The target was an HPt domain-containing protein from an unclassified Oleiphilus.

Target sequence: MSDQTSESQCIDMDKLTETFMNNMDIVKQVLSSFKGSFVTFEEEFLNAQQQGDTELMSRLAHGLKGSAGNIRASSLSAKAADLQHKIDLGEAPGLLAEEVISGLAALICEIDAVTTG

Starting antibody Fv, numbered sequentially along each chain: VH: EVQLQESGPSLVKPSQTLSLTCSVTGDSRLFSVWSWIRKFPGNKLEYMGYIENAGSTAYHPSLKSRISITRDTSKNQYYLQLNSVTTEDTATYYCARSSEDYWGQGTSVTVSS VL: DIVLTQSPATLSVTPGDSVSLSCRASQSVSDKLHWYQQKSHESPRLLIKYASTLESGIPSRFSGSGSGTDFTLSINSVETEDFGMYFCQQSDDDIITFGGGTKLEIK

Backbone model:
């Protein structure tokens, strides 16, 4: 039996690969670009929150929502959308922000496994 | 690995303030939520509240008038204060990192004269 | 507050039996319902998150189902190490609440 985590948990790789006509070089480039764009998300979000910059917090969540959707990480995209909505209502991001940041860290780990392995 | 350990008194008198410390070791993310939970005799769990790394807190409404959660990020420590305790505050107190399921071992606190 | 009602309060079984534990929420929590196990003298352990996602390192005999207000934790072929307390927890609101627990005990 293969190891217990042989499937991707964050990315729908079948849909992503189909989107790019099974060109895995392009898929890996897209995933690497996503990582490059979002490896600093946690720091940027924390800084925006410390400054009380709710408009920047909303834009950061919005960007993550769109980009995660584009790489078929639909669970993270949906959580980022919920986070954006909570921020736009003037509510503290709290536990939902932690969920989003944790999910992004897991996604980046999956990207590393796919692009280096 | 992330490890959490609660410390503080095991006995507190009614009307006093219960003060507990959660000490965290291992790798930590920049943005985390640190929670306090308690288990009463009879195995009921109550989520007391949390603090996030930016310093924002949220508390259970039944505790809001008596609870304070604070932090010292330079020591990687998180603190619970519960004012004006009664015997109904007798419980095992846990600290936890909510999104990754890291829990301390718990510390038993008895409120008794 | 969202009230979580767990049933039964106690479930007595023989190792090898399969069981289901119920959690019912007073209002919809969508899929934001999580299951914890707590054995005597141990800290709670997360089993299932978001109704049906098995936490890493948890045996596959555990599974979760449901959405909205009605949730089920299932254990296929209970092992002796599974006896203890089981709690559901909702995170749909910043006011997190737990159910009253189900005790799984040996018959």
């Amino acid at each position: 039996m293969s190891d217990q985590t042989s499937e991707s948990q964050c990315i729908d790789m079948d849909k992503l690969t189909e989107t790019f006509m099974n060109n895995m070089d392009i898929v890996k480039q897209v995933l690497s670009s996503f990582k490059g764009s979002f490896v600093t998300f946690e720091e940027e979000f924390l800084n925006a929150q410390q400054q009380g910059d709710t408009e920047l917090m909303s834009r950061l969540a919005h960007g993550l929502k769109g980009s995660a959707g584009n790489i078929r990480a639909s669970s993270l995209s949906a959580k980022a959308a919920d986070l954006q909505h909570k921020i736009d209502l003037g509510e503290a991001p709290g536990l939902l922000a932690e969920e989003v940041i944790s999910g992004l860290a897991a996604l980046i780990c999956e990207i590393d496994a796919v692009t280096t392995g | 690995e992330v490890q959490l350990q609660e410390s503080g008194p095991s006995l507190v008198k009614p009307s006093q303030t219960l003060s507990l410390t959660c000490s965290v070791t291992g790798d930590s993310r920049l943005f985390s939520v640190w929670s306090w939970i308690r288990k009463f005799p009879g195995n009921k769990l109550e989520y007391m509240g949390y603090i996030e790394n930016a310093g924002s807190t949220a508390y259970h409404p039944s505790l809001k008038s008596r609870i304070s959660i604070t932090r010292d990020t330079s020591k990687n420590q998180y603190y619970l204060q519960l004012n004006s305790v009664t015997t109904e505050d007798t419980a095992t107190y846990y600290c936890a990192r909510s999104s990754e399921d890291y829990w301390g071992q718990g510390t038993s606190v008895t409120v008794s004269s | 507050d969202i009230v979580l009602t767990q049933s039964p309060a106690t479930l007595s079984v023989t190792p090898g039996d399969s069981v289901s534990l119920s959690c019912r929420a007073s209002q919809s929590v969508s899929d934001k319902l999580h299951w914890y196990q707590q054995k005597s003298h141990e800290s709670p352990r997360l089993l299932i998150k978001y109704a049906s996602t098995l936490e890493s390192g948890i045996p596959s005999r555990f599974s979760g189902s449901g959405s909205g207000t009605d949730f089920t934790l299932s254990i296929n072929s209970v092992e002796t190490e599974d006896f203890g307390m089981y709690f559901c927890q909702q995170s749909d609101d910043d006011i997190i609440t737990f159910g009253g627990g189900t005790k799984l005990e040996i018959k």

All structures and binding effects described here were computed, not measured.

The first variant changed VH phenylalanine 31 to tyrosine and VH serine 98 to aspartate. Phe31 had rested against target Glu42, Leu46, Ala97, Glu98 and Ile101, with a backbone hydrogen bond to Glu42, while Ser98 had only grazed target Leu95 and Glu98. When both changes were applied, predicted binding fell sharply. No reliable pose emerged. Repulsion between the aspartate and target Glu98 was plausible, but the two effects could not be separated.

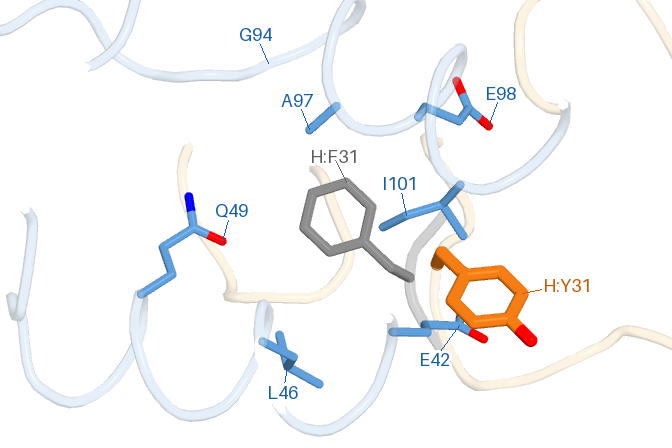
VH phenylalanine 31 to tyrosine, overlaid on the earlier pose, with the old side chain gray, the new one orange and target residues, including Glu42, Leu46 and Ile101, blue. Only one of the repeated predictions is pictured each time, with dashes for its possible hydrogen bonds; the text follows the consensus of the predictions, so the two can differ.

The starting design, still the running best, next received VH serine 98 to tyrosine and VL aspartate 94 to glutamate. Ser98 had lain beside target Leu95 and Glu98, and Asp94 had formed a salt bridge with target Lys86. Binding was expected to decrease. The binder could not be placed with confidence, so neither crowding by the ring nor a disturbed salt bridge could be confirmed.

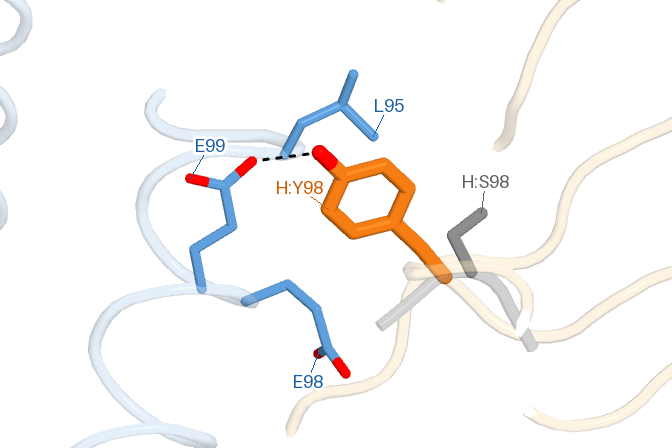
VH serine 98 to tyrosine beside target Leu95, Glu98 and Glu99.

Three changes then came together: VH arginine 29 to lysine, VH tryptophan 34 to arginine and VL lysine 32 to arginine. Arg29 had made a salt bridge with target Glu98 and touched Ser102, Trp34 had no lasting target contact, and Lys32 had just reached target Asp82. The predicted effect on binding was favorable, and this variant became the running best.

VL Arg32 formed salt bridges with both target Asp82 and Glu99, as arginine's broad guanidinium group can do. VH Lys29 gave up the bridge to target Glu98, VH Arg34 made no steady contact, and VH Phe31 left target Leu46. The double bridge probably outweighed these losses, though it was never tested alone.

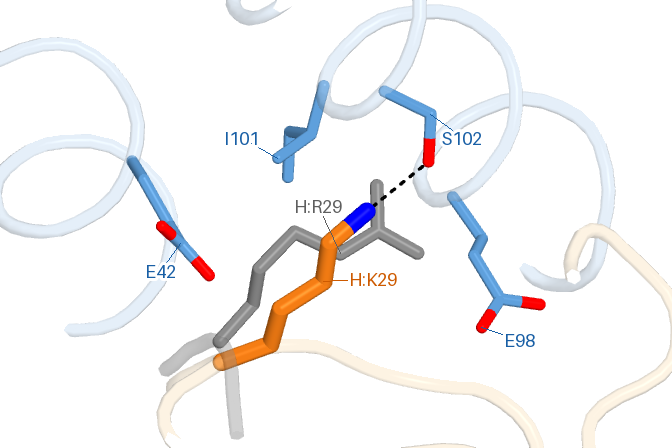
VH arginine 29 to lysine near target Glu42, Glu98, Ile101 and Ser102.

VL serine 91 to threonine altered a residue that had no consistent contact with the target. With this change applied, predicted binding went up, and it was carried forward. Thr91 settled against target Leu95, and VH Phe31 regained target Leu46. The extra methyl group likely filled a small space beside the leucine, adding nonpolar contact while preserving the hydroxyl.

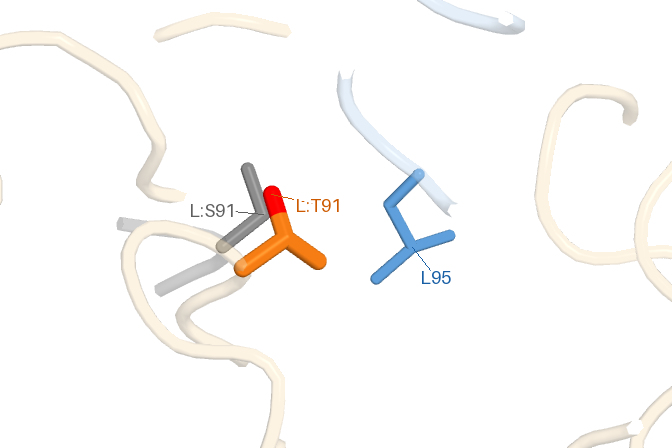
VL serine 91 to threonine next to target Leu95.

The next variant combined VH lysine 29 to asparagine, VL tyrosine 50 to asparagine and VL serine 52 to tyrosine. Lys29 had brushed target Ser102, and Ser52 had no steady partner. Tyr50 had lain against target Lys79 and Glu99, hydrogen bonding to the latter. Binding was expected to drop far below the running best.

VL Asn50 hardly reached those partners, VH Asn29 held no contact, and VL Tyr52 only skimmed target Ser6 and Glu7. VL Arg32 also came near the like-charged target Lys79, and VH Leu30 and Phe31 loosened their hold on target Glu42. Losing the ring at VL 50 was one likely cause.

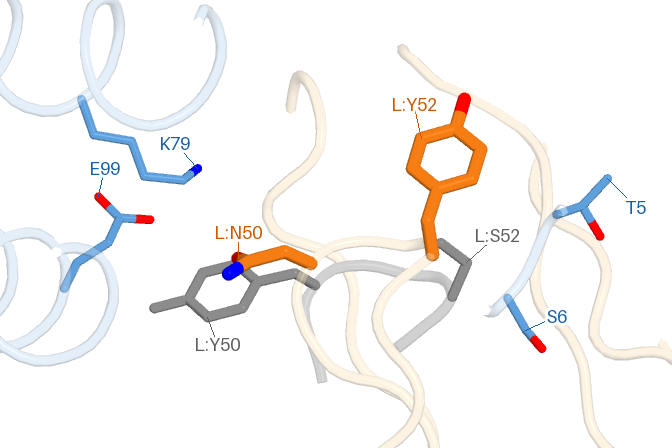
VL tyrosine 50 to asparagine and serine 52 to tyrosine, with target Thr5, Ser6, Lys79 and Glu99.

VH serine 98 to asparagine was tried with VL serine 52 to asparagine and VL aspartate 94 to glutamate. In the running best, Ser98 hydrogen bonded to target Glu98, Ser52 lacked a partner, and Asp94 paired with target Lys86 while lying near target Glu91. The computed effect on binding was unfavorable. Both the hydrogen bond and the salt bridge disappeared, and VL Asn52 added no contact. Keeping the charge at VL 94 was apparently insufficient, perhaps because the longer side chain misplaced it.

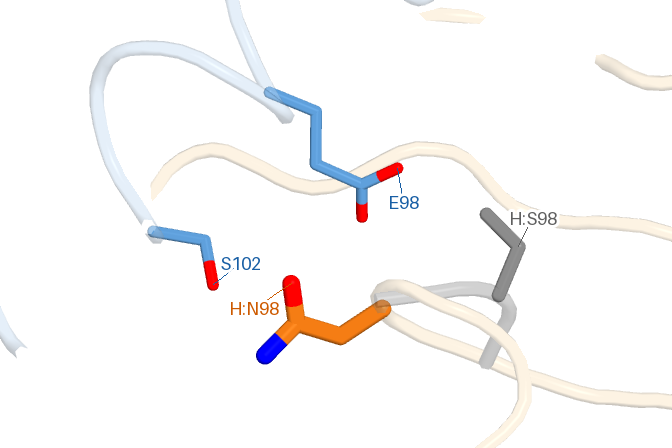
VH serine 98 to asparagine near target Glu98 and Ser102, with the old binder overlaid on the new pose.

Another variant carried VH serine 32 to asparagine, VH serine 98 to alanine and VL arginine 32 to tyrosine. Ser32 had grazed target Glu98, Ser98 had hydrogen bonded to it, and Arg32 had bridged target Asp82 and Glu99. When these changes were made, modelled binding went down steeply. VL Tyr32 hydrogen bonded to target Asp82 and touched Leu96, while both new VH residues scarcely met target Glu98. A neutral ring probably could not replace two salt bridges, although the lost serine hydroxyl may also have mattered.

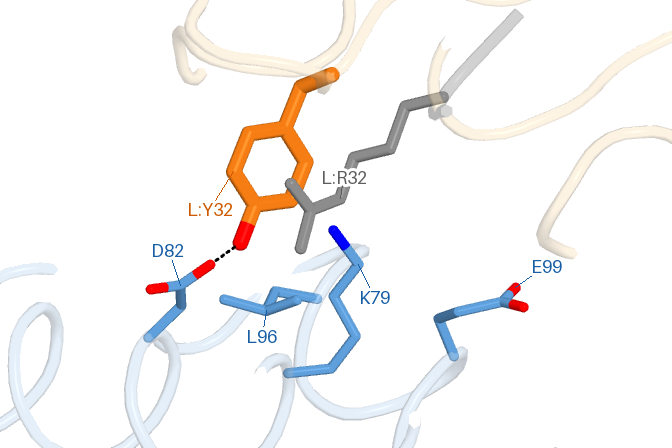
VL arginine 32 to tyrosine among target Lys79, Asp82, Leu96 and Glu99.

VH serine 98 to aspartate was then tested alone, replacing the residue that hydrogen bonded to target Glu98. Binding was expected to decrease greatly relative to the running best. There was no dependable pose to inspect, but a carboxylate normally cannot donate a hydrogen bond and would likely repel the glutamate.

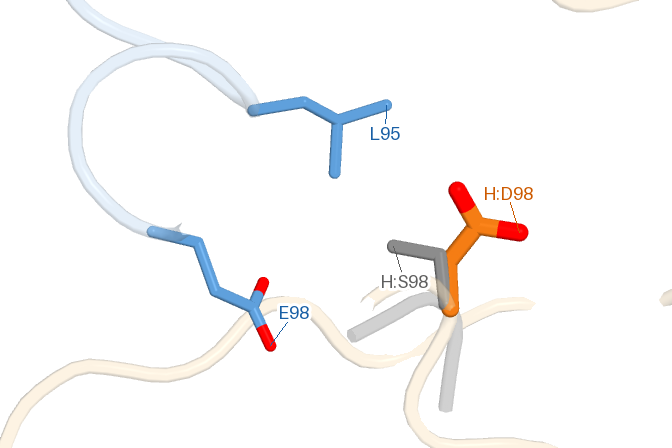
VH serine 98 to aspartate beside target Leu95 and Glu98.

VH tyrosine 50 to lysine was paired with VH serine 98 to tyrosine. This Tyr50 had covered target Gly94, while Ser98 had bonded to target Glu98. The predicted effect on binding was strongly unfavorable. The pose was uncertain, leaving the cause open, though a flexible, charged lysine seemed a poor substitute for a flat ring lying over glycine.

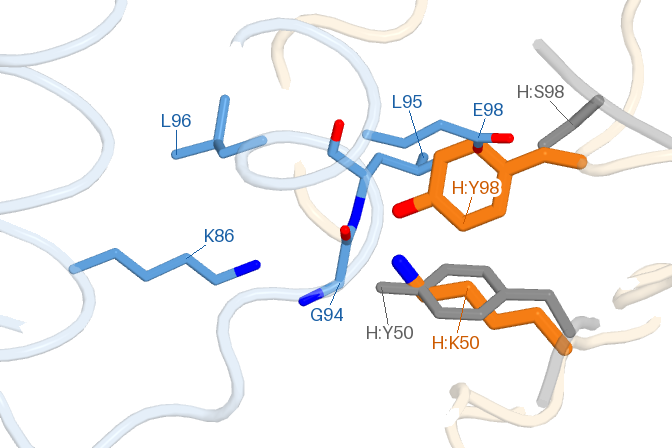
VH tyrosine 50 to lysine and serine 98 to tyrosine, overlaid on the earlier pose near target Gly94, Leu95 and Glu98.

VH asparagine 53 to valine replaced a residue that had leaned on target Leu46. With valine in place, predicted binding rose, giving a new running best. Val53 kept that contact and added target Gln49 and Gln50. Neighbouring VH Glu52 gained a hydrogen bond to the backbone of target Gly94, although VH Leu30 and Phe31 lost some contact with target Glu42. The branched, nonpolar side chain probably fitted this helix face better than the amide.

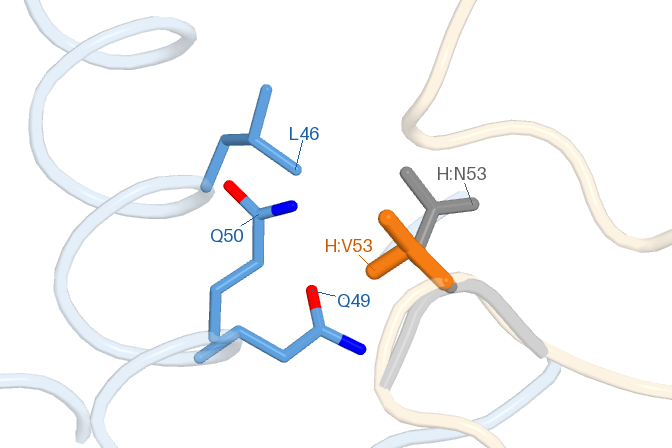
VH asparagine 53 to valine with target Leu46, Gln49 and Gln50.

VH serine 98 to aspartate was repeated on this design, where Ser98 no longer held a steady target contact. Binding was expected to fall well below the running best. No trustworthy pose was found, but the result suggested that the added charge was costly even with no hydrogen bond to lose.

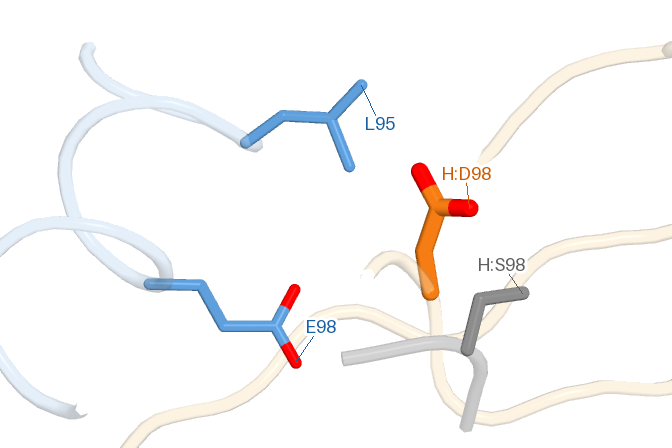
VH serine 98 to aspartate near target Leu95 and Glu98.

VH glutamate 52 to glutamine followed. Glu52 had hydrogen bonded to target Gln49 and to the backbone of target Gly94, against which it also rested. The computed effect on binding was highly unfavorable. Gln52 kept all those contacts, so they did not explain the drop. Elsewhere, VH Tyr50 left target Gly94, VH Val53 left target Gln49, and VL Asp31 lost a salt bridge with target Lys79, while contacts with target Glu42 returned. Removing the charge may have shifted the whole binder.

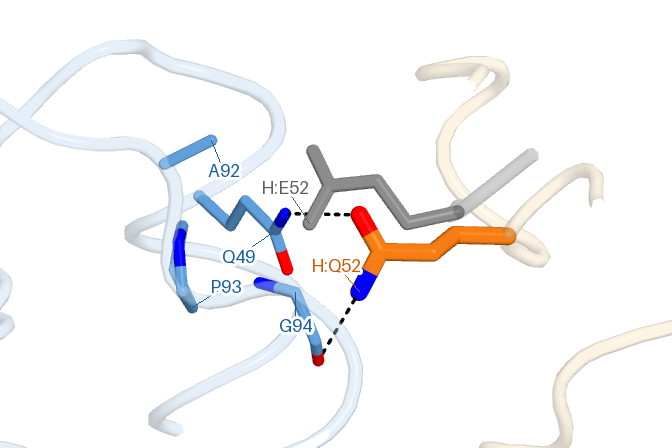
VH glutamate 52 to glutamine with target Gln49, Ala92, Pro93 and Gly94.

VH glutamate 52 to asparagine altered the same link between target Gln49 and Gly94. When it was applied, predicted binding went down heavily, and no pose was reliable. Asparagine lacks the charge, as glutamine does, and may also have been too short to span both partners.

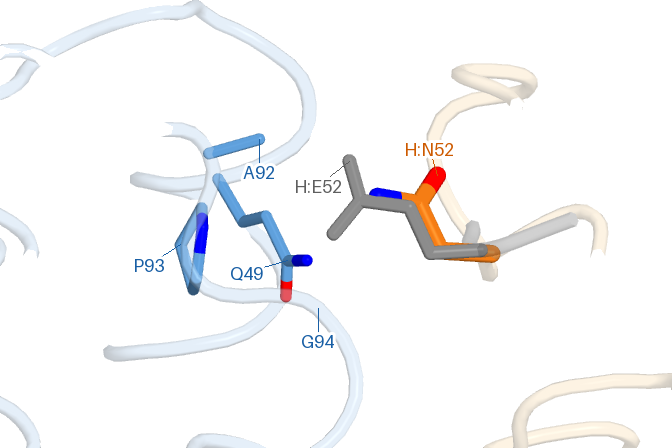
VH glutamate 52 to asparagine, overlaid on the earlier pose near target Gln49 and Gly94.

VH glutamate 52 to aspartate came with VL aspartate 31 to asparagine and VL tyrosine 50 to lysine. Glu52 had linked target Gln49 and Gly94, Asp31 had paired with target Lys79, and Tyr50 had contacted target Lys79 and Glu99. A large decrease in binding was expected. Without a credible pose, the reasons stayed speculative: the shorter acid may have fallen short, and the VL changes removed a negative charge and added a positive one near target Lys79.

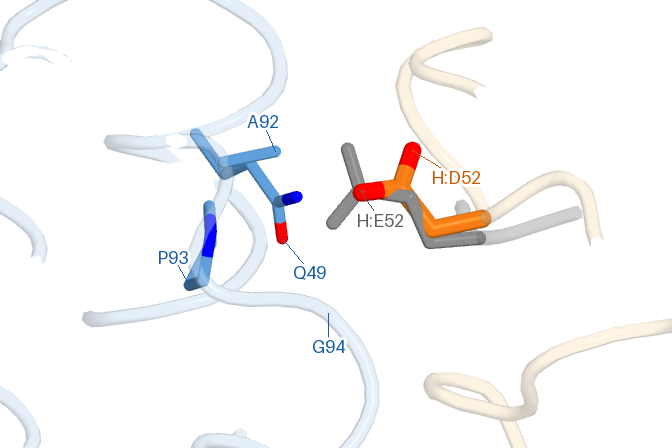
VH glutamate 52 to aspartate beside target Gln49, Ala92, Pro93 and Gly94.

The next variant joined VH alanine 54 to glutamine, VH serine 56 to histidine and VL tyrosine 50 to glutamine. Ala54 had touched target Gln49, Ser56 had grazed target Ala92, and Tyr50 had engaged target Lys79 and Glu99. The modelled effect on binding was unfavorable.

VH Gln54 stayed on target Gln49 and VH His56 met target Ala92, but VL Gln50 made only faint contact, and VH Glu52 lost its bond to target Gly94. As with the other variants at VL 50, the missing ring was a suspect, though never the only change.

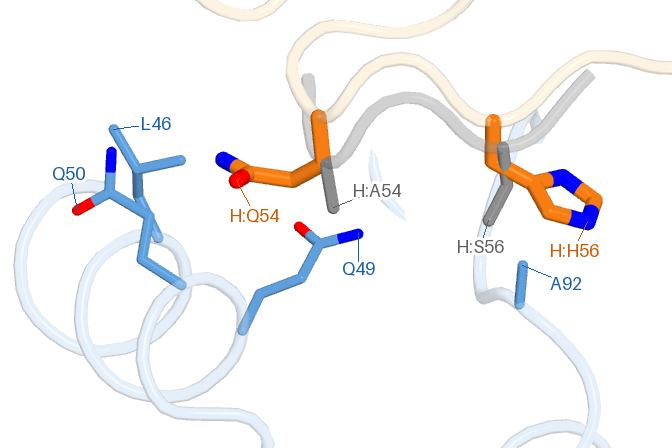
VH alanine 54 to glutamine and serine 56 to histidine, with target Leu46, Gln49, Gln50 and Ala92.

VH phenylalanine 31 to tyrosine was combined with VL aspartate 93 to threonine. Phe31 had been lying against target Glu42, Glu98 and Ile101, while Asp93 had no stable target contact. With both applied, predicted binding went up, and the variant became the running best.

VH Tyr31 kept those contacts and added target Leu46. VL Thr93 stayed unengaged, and VL Thr53 lost touch with target Ser8. Fuller packing may have helped, as may removing a negative charge from a binder facing an acidic surface. The result also pointed to aspartate as the likelier problem in the first variant.

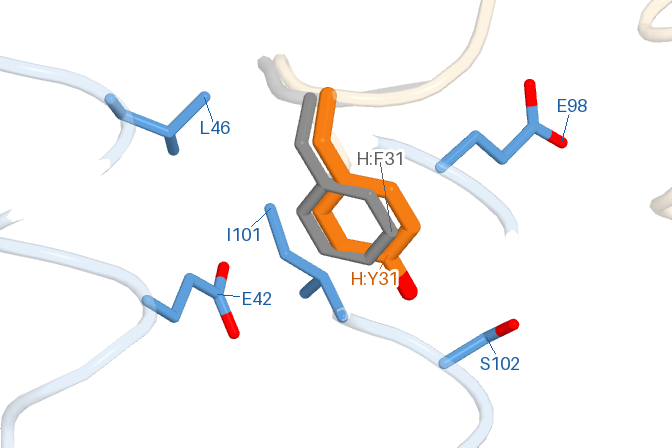
VH phenylalanine 31 to tyrosine among target Glu42, Leu46, Glu98 and Ile101.

VH serine 98 to tyrosine was then made alone, at a point when Ser98 only brushed target Leu95. Binding was expected to decrease relative to the running best. The ring pressed against target Leu95 and Glu98, and VH Lys29 and Leu30 gained hydrogen bonds to target Ser102 and Glu42. However, VH Val53 lost target Gln49 and Gln50, and VL Thr91 lost target Leu95. The added bulk seemed to displace more valuable contacts than it created.

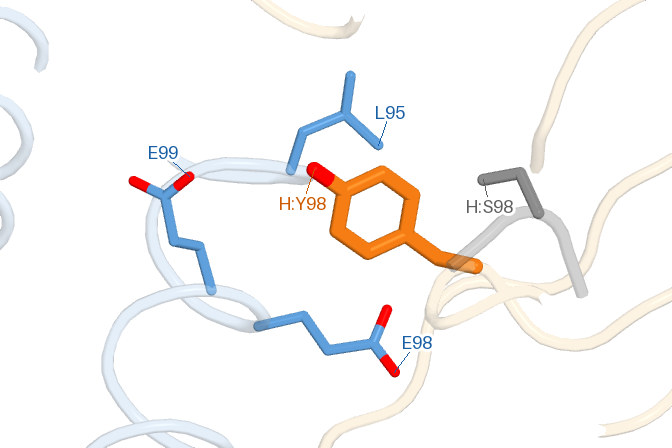
VH serine 98 to tyrosine with target Leu95, Glu98 and Glu99.

VH serine 98 to aspartate was applied to the same design, with its light contact between Ser98 and target Leu95. The predicted effect on binding was strongly unfavorable. Asp98 made a backbone hydrogen bond to target Glu98 but brought the two negative charges close together. VH Ser99 lost its hydrogen bond to that glutamate, and VH Val53 lost target Gln49 and Gln50. This supported repulsion as the reason aspartate repeatedly fared badly.

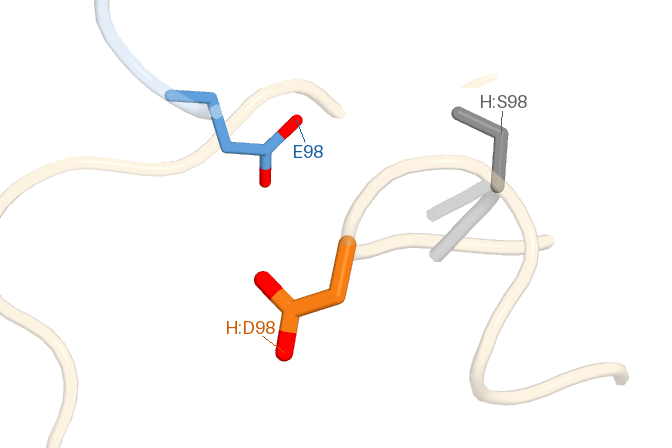
VH serine 98 to aspartate beside target Glu98, with the old binder overlaid on the new pose.

The best design overall was predicted to bind far better than the start. In VH it carried arginine 29 to lysine, phenylalanine 31 to tyrosine, tryptophan 34 to arginine and asparagine 53 to valine. In VL it carried lysine 32 to arginine, serine 91 to threonine and aspartate 93 to threonine. Its interface was modelled with confidence.

Final sequence: VH: EVQLQESGPSLVKPSQTLSLTCSVTGDSKLYSVRSWIRKFPGNKLEYMGYIEVAGSTAYHPSLKSRISITRDTSKNQYYLQLNSVTTEDTATYYCARSSEDYWGQGTSVTVSS VL: DIVLTQSPATLSVTPGDSVSLSCRASQSVSDRLHWYQQKSHESPRLLIKYASTLESGIPSRFSGSGSGTDFTLSINSVETEDFGMYFCQQTDTDIITFGGGTKLEIK

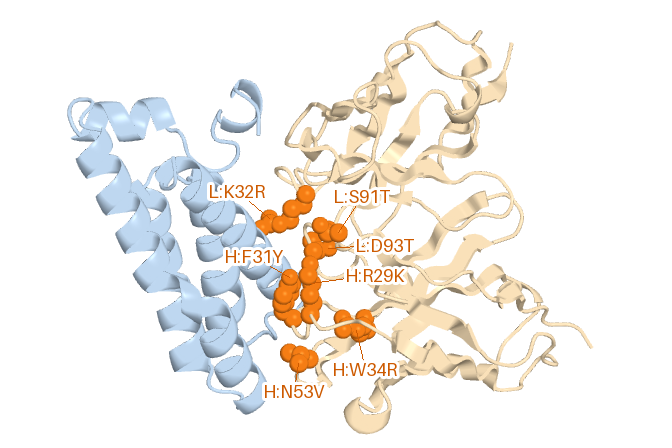
The final complex, with the target pale blue, the binder pale orange and side chains that differ from the start as orange spheres.

Against this target, the predictions favored matched charges on VL: arginine at 32 for target Asp82 and Glu99, and aspartates at 31 and 94 for target Lys79 and Lys86. They favored aromatic rings at VL 50, against target Lys79 and Glu99, and at VH 31, against target Glu42, Leu46, Glu98 and Ile101. Target Leu95 suited a largely nonpolar enclosure of VH Val33 and Tyr50 with VL Thr91 and Ile96. Near target Gln49, the preferred residues were glutamate at VH 52, reaching across to target Gly94, and a compact valine at VH 53.

The predictions disfavored negative charge or bulk at VH 98, where serine fared best, and neutral amides at VH 52. Variants that gave up either Tyr50, VL Arg32 or the bridging VL aspartates were also predicted to bind less well, although each included other changes.